# A nanobody against a PqqD family protein

The target is a PqqD family protein from an Oscillospiraceae bacterium, possibly a single domain of it. All structures and binding outcomes here are computed predictions, not measurements.

Target sequence: MKLKYNFVMNKVADKTVAVAVGDDLANFGGFIKMNDTGAFIFGLLKKDITKEEIINAVMNEYEGVTKPEAEASVSEFLDQLKQSDVIE

Starting nanobody: QVQLVESGGGLVQAGGSLRLSCAASGSTFSIDLYGWYRQAPGKERELVAAILLSSGSTYYADSVKGRFTISRDNAKNTVYLQMNSLKPEDTAVYYCAAVKEDDILGYWGQGTQVTVSS

Predicted structure:
Amino acid sequence: MKLKYNFVMNKVADKTVAVAVGDDLANFGGFIKMNDTGAFIFGLLKKDITKEEIINAVMNEYEGVTKPEAEASVSEFLDQLKQSDVIE
Amino acid sequence: QVQLVESGGGLVQAGGSLRLSCAASGSTFSIDLYGWYRQAPGKERELVAAILLSSGSTYYADSVKGRFTISRDNAKNTVYLQMNSLKPEDTAVYYCAAVKEDDILGYWGQGTQVTVSS
Repeated sequence: MKLKYNFVMNKVADKTVAVAVGDDLANFGGFIKMNDTGAFIFGLLKKDITKEEIINAVMNEYEGVTKPEAEASVSEFLDQLKQSDVIE
Repeated sequence: QVQLVESGGGLVQAGGSLRLSCAASGSTFSIDLYGWYRQAPGKERELVAAILLSSGSTYYADSVKGRFTISRDNAKNTVYLQMNSLKPEDTAVYYCAAVKEDDILGYWGQGTQVTVSS
């Protein structure tokens, strides 16, 4: 799975906002707000990656996170992105 | 749903000032972030300024720091962009953006044209 569009990201305090760039803005005119964990996952989705690889990357980045916790957080964020039609 | 309506754009000479307004209506009291974006012809839409309502923290693009100020009045449904010392490269359509606390997708306004002539 990967992002359908190219995005530019900007950090505003503890939030990150993303907007589609180039011709992709015509195809996806929304903008996306996410927390730091969401921004980490969003960055991984710039390349084709599996859900299990995302979960492992979250566990490696955030020490002390259990696998069930990472699975729940990743699944929730990916579901939000799927509902917004921004991932393949 | 939230609707955003920008106003205050127009033609101004370099060195001049404009104040943009963004009036929000609908389900507005859960909005936690407002932003101003701009897009010039043939260029990317870029974040110019933002304000996070929970902390009052602001963001400015490097190209506008010291010249532009984002603010919100006591009505809480209107956000402003004060643009001072305007340059021809500030010419663009300016879009207001807002997103609610629990949402990831934001709302856009229709845009207002700002044209800075030399």

Numbering is sequential along each chain and follows no antibody scheme. The binder's CDR3 lies along a target strand, with backbone hydrogen bonds from binder Ile104 to target Lys33 and from binder Gly106 to target Phe31. CDR1 and CDR2 cover the area around target Val12, while the framework meets target Val19, Val21 and Leu25. Each trial modifies the running best, initially this design, and is compared with it.

## CDR3 and CDR1 beside target Phe31 and Lys33

Trial 1 makes Asp103→Ser in CDR3, where the aspartate only grazes target Lys33. In this variant, the binder's predicted hold on the target is essentially unchanged. Serine is just as peripheral, so the negative charge seems to contribute little here. The substitution is not kept.

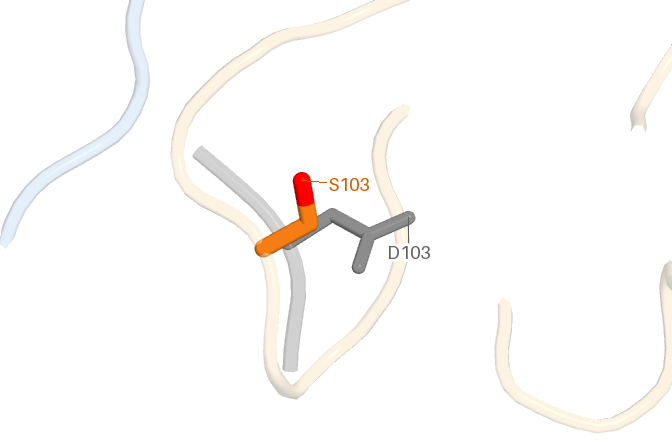
Asp103→Ser, with no target residue near enough to draw; close-ups show the old side chain in gray, the new in orange and target residues in blue. Only one of the repeated predictions is pictured each time, with dashes for its possible hydrogen bonds; the description keeps to bonds found in a majority of the models.

Trial 2 makes Ala98→Val, at a CDR3 position in marginal contact with target Phe31. Following this substitution, the binder is predicted to bind about as strongly as before. The larger valine gains no real contact, and binder Leu33 slips off target Val17. Alanine stays.

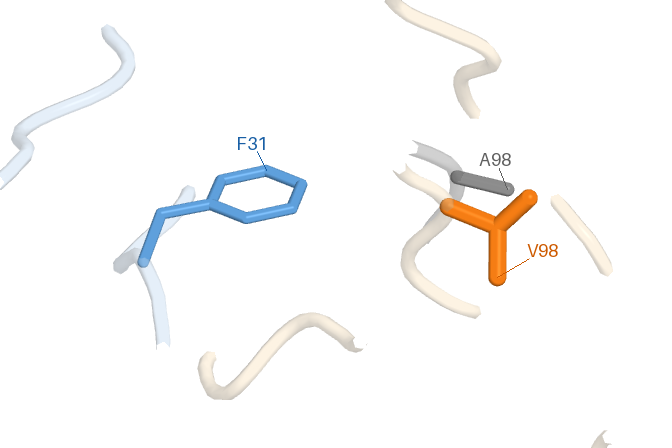
Ala98→Val beside target Phe31.

Trial 3 makes Leu33→Tyr in CDR1, where leucine rests against target Val12, Val17 and Lys33. The predicted effect on affinity is beneficial. Tyrosine keeps those partners and adds target Phe31, probably because its broad ring covers this largely hydrophobic patch more fully. The gain comes despite losing the salt bridge from binder Asp32 to target Lys33 and the hydrogen bond from binder Tyr59 to target Asn10. This variant becomes the running best.

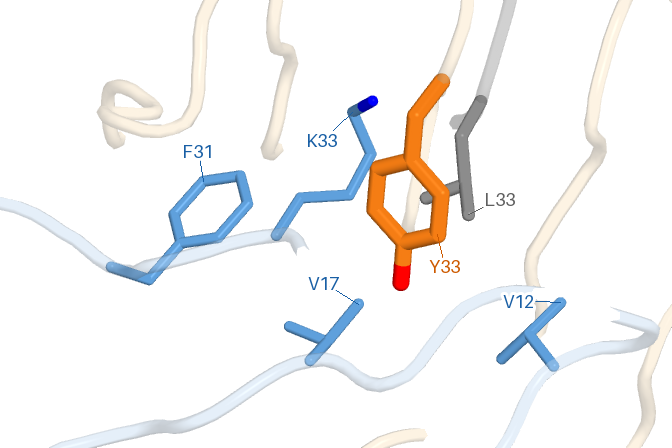
Leu33→Tyr among target Val12, Val17, Phe31 and Lys33.

Trial 4 makes Tyr107→Lys in CDR3, replacing a ring that only brushes target Phe31. In this variant, the binder's modelled hold is stronger. Lysine makes equally little contact, so the contacts do not explain the gain. Lys107 joins the running best.

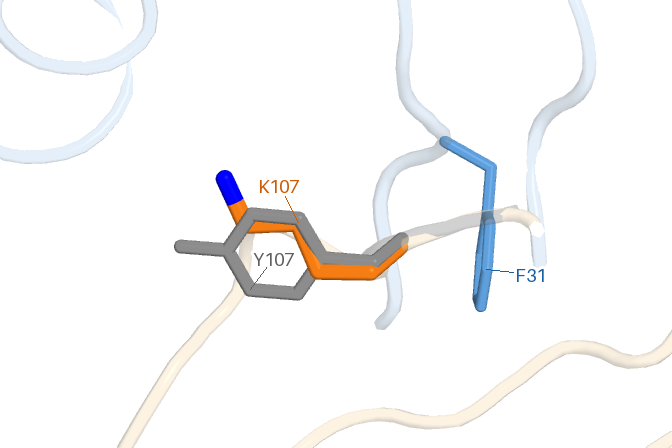
Tyr107→Lys beside target Phe31.

## The target's Val12 patch and the CDR3 rim

Trial 5 combines Tyr33→Leu with Leu52→Ile. The tyrosine spans target Val12, Val17, Phe31 and Lys33, while Leu52 in CDR2 leans on target Lys15. Following these substitutions, the binder is predicted to bind more weakly. Ile52 adds contact with target Val12, but Leu33 retains only target Phe31. Losing the ring is a likely cause, consistent with trial 3, though Ile52 is not tested alone. Neither is kept.

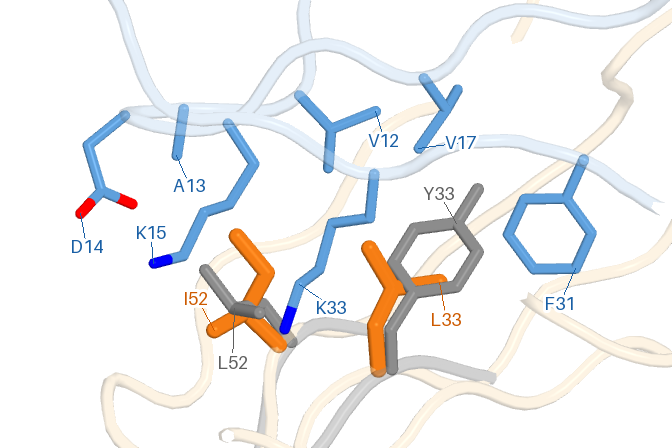
Tyr33→Leu and Leu52→Ile, with target residues including Val12, Lys15, Val17 and Phe31.

Trial 6 pairs Tyr33→Gln, on that same patch, with Asp102→Ala, at a CDR3 residue that skims target Gln80. The expected effect on affinity is strongly detrimental. The variant cannot be placed reliably on the target, so there are no new contacts to read. A polar amide plausibly suits the valines and phenylalanine poorly, but Ala102 may share the blame. Both are dropped.

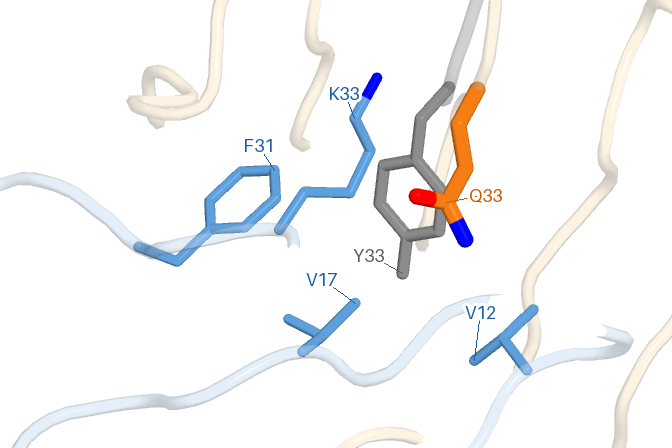
Tyr33→Gln with target Val12, Val17, Phe31 and Lys33.

Trial 7 makes Lys100→Gly and Asp103→Glu, both at CDR3 positions that have only glancing contact with target Lys33. In this variant, the binder's predicted hold is stronger. The new residues remain peripheral, so contacts offer no explanation. Removing a positive charge near the target lysine might help, as might a more flexible loop, but neither substitution can be credited alone. Both enter the running best.

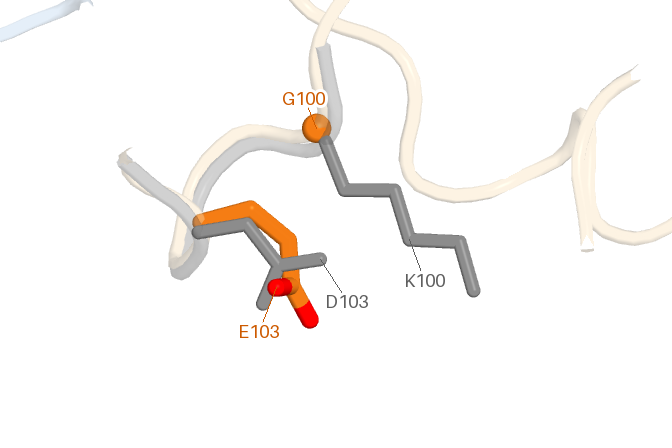
Lys100→Gly and Asp103→Glu, with no target residue close enough to show.

Trial 8 makes Tyr33→Glu, exchanging the ring that covers target Val12, Val17, Phe31 and Lys33 for an acid. Following this substitution, the binder is predicted to bind far more weakly. Glutamate forms a salt bridge with target Lys33 but abandons the hydrophobic residues. Binder Ala50 also loses target Val12, and binder Tyr37 loses target Val19. An ion pair apparently cannot replace this nonpolar contact, and tyrosine stays.

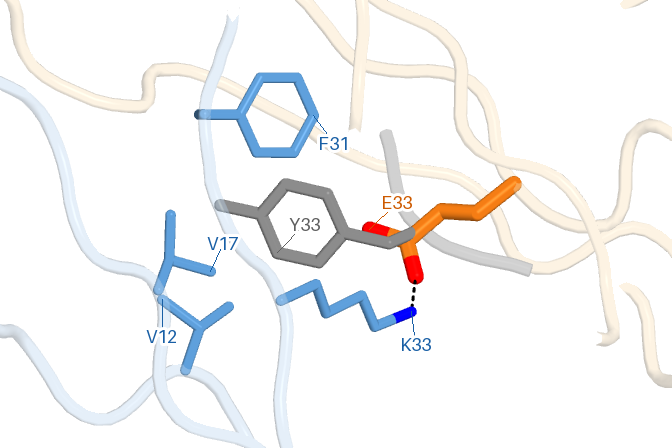
Tyr33→Glu among target Val12, Val17, Phe31 and Lys33.

Trial 9 enlarges CDR2 residues with Leu52→Tyr and Tyr59→Trp, whose original side chains touch target Lys15 and Val12, respectively. The predicted effect on affinity is detrimental. Tyr52 reaches target Val12 and Ala13 as well as Lys15, and hydrogen-bonds to the Val12 backbone, while Trp59 still meets Val12. However, binder Tyr33 loses target Val12 and Lys33, suggesting that the added bulk displaces a more useful contact. The pair is discarded.

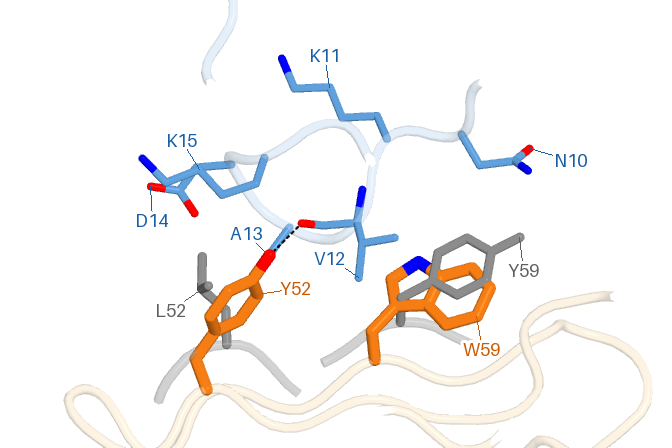
Leu52→Tyr and Tyr59→Trp along the target stretch from Asn10 to Lys15.

## The loops around target Ile32 and Lys33

Trial 10 combines Gly100→Pro with Ile104→Val. The glycine hardly meets target Lys33, whereas the isoleucine nestles against target Ile32 and the helix residues Gln80 and Leu81. In this variant, the binder's computed hold is much weaker. Val104 keeps Ile32 and the backbone bond to Lys33 but falls short of the helix, and Pro100 makes no lasting contact. Lost helix contact, a stiffened loop or both could be responsible. Neither substitution is retained.

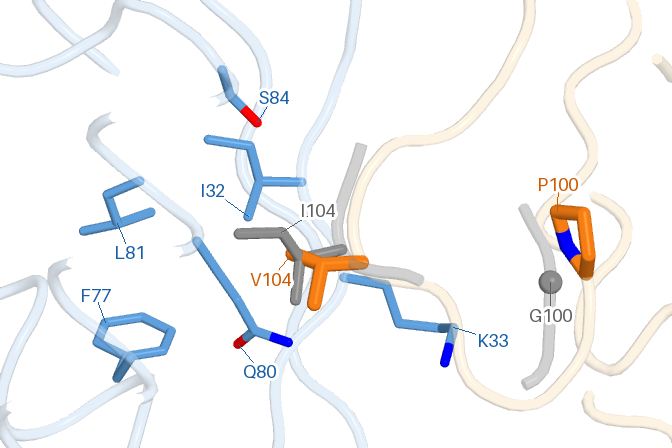
Ile104→Val and Gly100→Pro, with target residues including Ile32, Lys33, Gln80 and Leu81.

Trial 11 makes Leu53→Val, at a CDR2 residue with no persistent target contact. Following this substitution, the binder is predicted to bind about as strongly as before. Valine also stays clear of the target, which probably explains the indifference. Binder Asp32 regains its salt bridge to target Lys33 without evident benefit. The running best is unchanged.

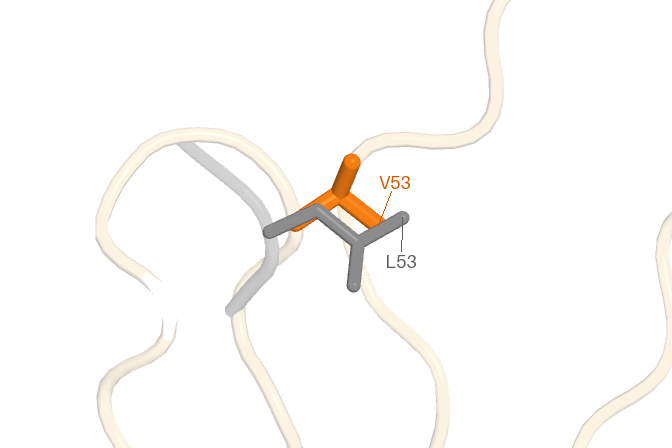
Leu53→Val, with no target residue within drawing distance.

Trial 12 makes Asp32→Glu in CDR1, where the aspartate has no stable partner in the running best. Essentially no effect on affinity is expected. The longer glutamate reaches target Lys33 and forms a salt bridge, while binder Tyr33 loses contact with that lysine. The changes may cancel, or the ion pair may simply be worth little. Aspartate stays.

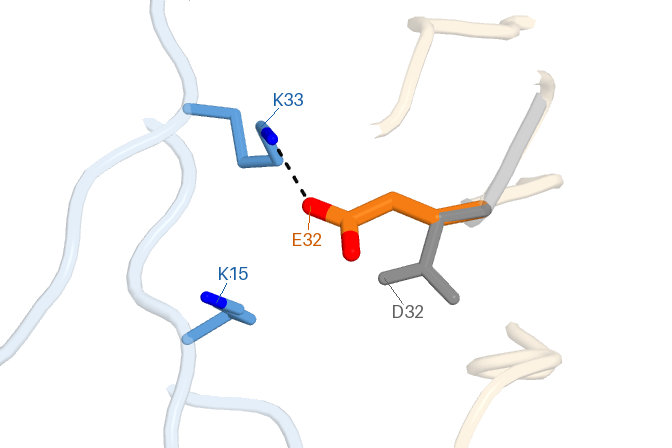
Asp32→Glu with target Lys15 and Lys33.

## Contacts around target Phe28 and Phe31

Trial 13 makes Gly100→Leu and Gly106→Arg. Gly100 sits at the fringe of target Lys33, while Gly106 forms a backbone hydrogen bond with target Phe31. In this variant, the binder's predicted hold is far weaker, and no dependable binding arrangement emerges. Arginine may find no room where the backbones meet so closely, although Leu100 could also contribute. Both glycines stay.

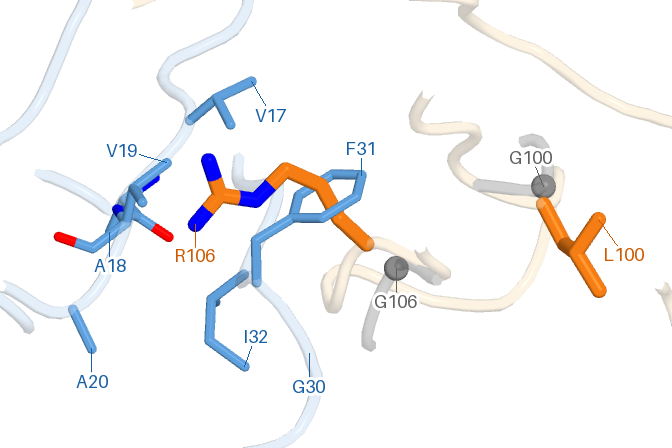
Gly106→Arg and Gly100→Leu laid onto the earlier design's pose, with target residues including Val19, Gly30, Phe31 and Ile32.

Trial 14 makes Leu105→Thr in CDR3, where leucine lies against target Phe28 and Ser84. Following this substitution, the binder is predicted to bind much more weakly. Threonine hydrogen-bonds to Ser84 but loses Phe28. The polar bond seems a poor exchange for hydrophobic contact, and threonine's branching next to the backbone may also fit badly. It is not kept.

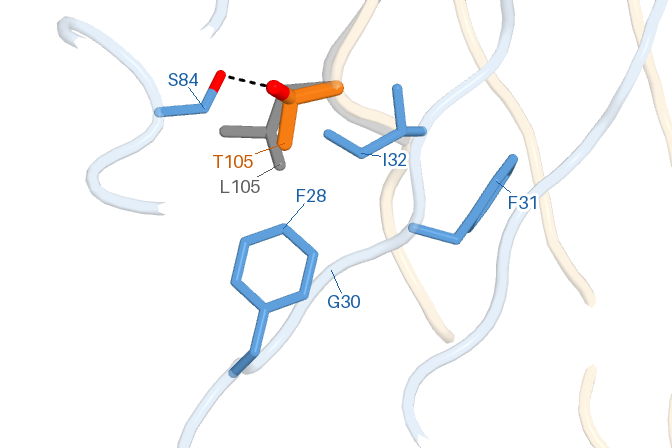
Leu105→Thr near target Phe28, Ile32 and Ser84.

Trial 15 makes Leu105→Ile, putting an isomer in place of the leucine that touches target Phe28 and Ser84. The modelled effect on affinity is strongly detrimental. Isoleucine keeps both partners and adds target Ile32, but binder Ile104 loses target Ile32 and Leu81. Like threonine, isoleucine branches at the β-carbon, which suggests that shape matters here as well as hydrophobicity. Leucine stays.

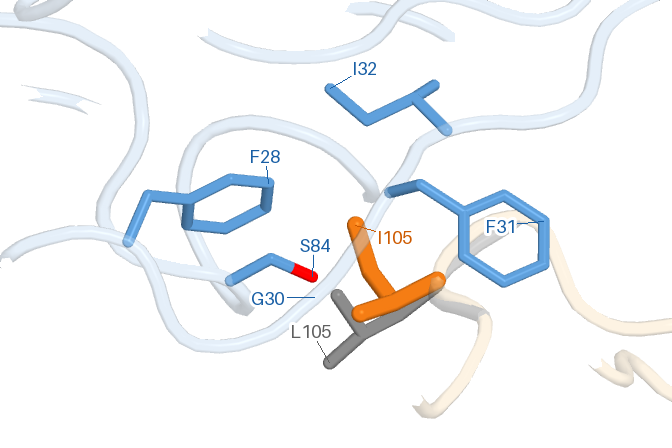
Leu105→Ile near target Phe28, Ile32 and Ser84.

Trial 16 makes Tyr33→Asn, replacing the ring set against target Val12, Val17, Phe31 and Lys33. In this variant, the binder's predicted hold is far weaker, and its position on the target is uncertain. Asparagine is probably too short and polar to cover the patch, in keeping with the glutamate and glutamine variants. Tyrosine stays.

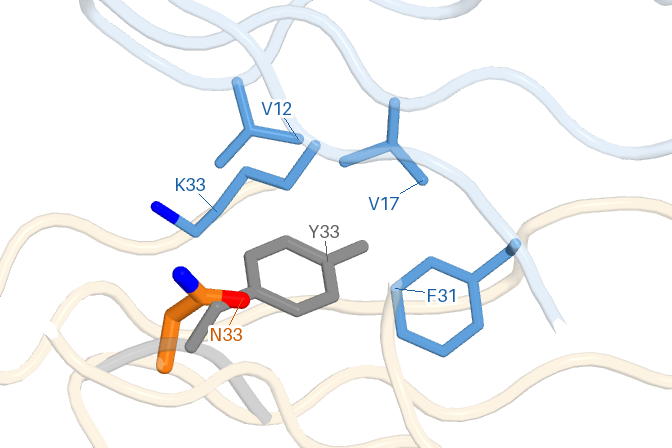
Tyr33→Asn laid onto the earlier design's pose, with target Val12, Val17, Phe31 and Lys33.

## What this target wants from a binder

The best design overall comes from trial 7 and carries Leu33→Tyr, Lys100→Gly, Asp103→Glu and Tyr107→Lys. It is predicted to bind far more strongly than the starting design, with a confidently modelled interface.

Final nanobody: QVQLVESGGGLVQAGGSLRLSCAASGSTFSIDYYGWYRQAPGKERELVAAILLSSGSTYYADSVKGRFTISRDNAKNTVYLQMNSLKPEDTAVYYCAAVGEDEILGKWGQGTQVTVSS

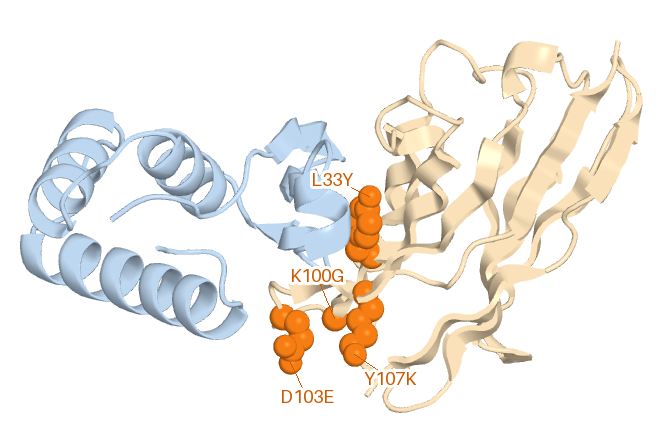
The final complex, with the target in pale blue, the binder in pale orange and side chains that differ from the start as orange spheres.

The predictions favor a broad aromatic side chain, here tyrosine, at binder position 33, covering target Val12, Val17 and Phe31. In CDR3 they favor leucine at 105 against target Phe28. They also support keeping Ile104, which reaches the target helix, and Gly106, which pairs with the target strand, although both were changed only alongside position 100. The binder's framework residues Tyr37, Glu44, Arg45, Leu47 and Trp108 complete the interface but are untested.

At the binder's rim, the predictions favor Lys107 and the Gly100 and Glu103 pair, for reasons the contacts leave open. Conservative changes at 32, 53 and 98 make little difference.

The predictions argue against polar or acidic replacements at binder position 33, β-branched residues at 105, and enlarging 52 and 59 together. On this target they favor well-fitted hydrophobic contact over a new salt bridge or hydrogen bond made at its expense.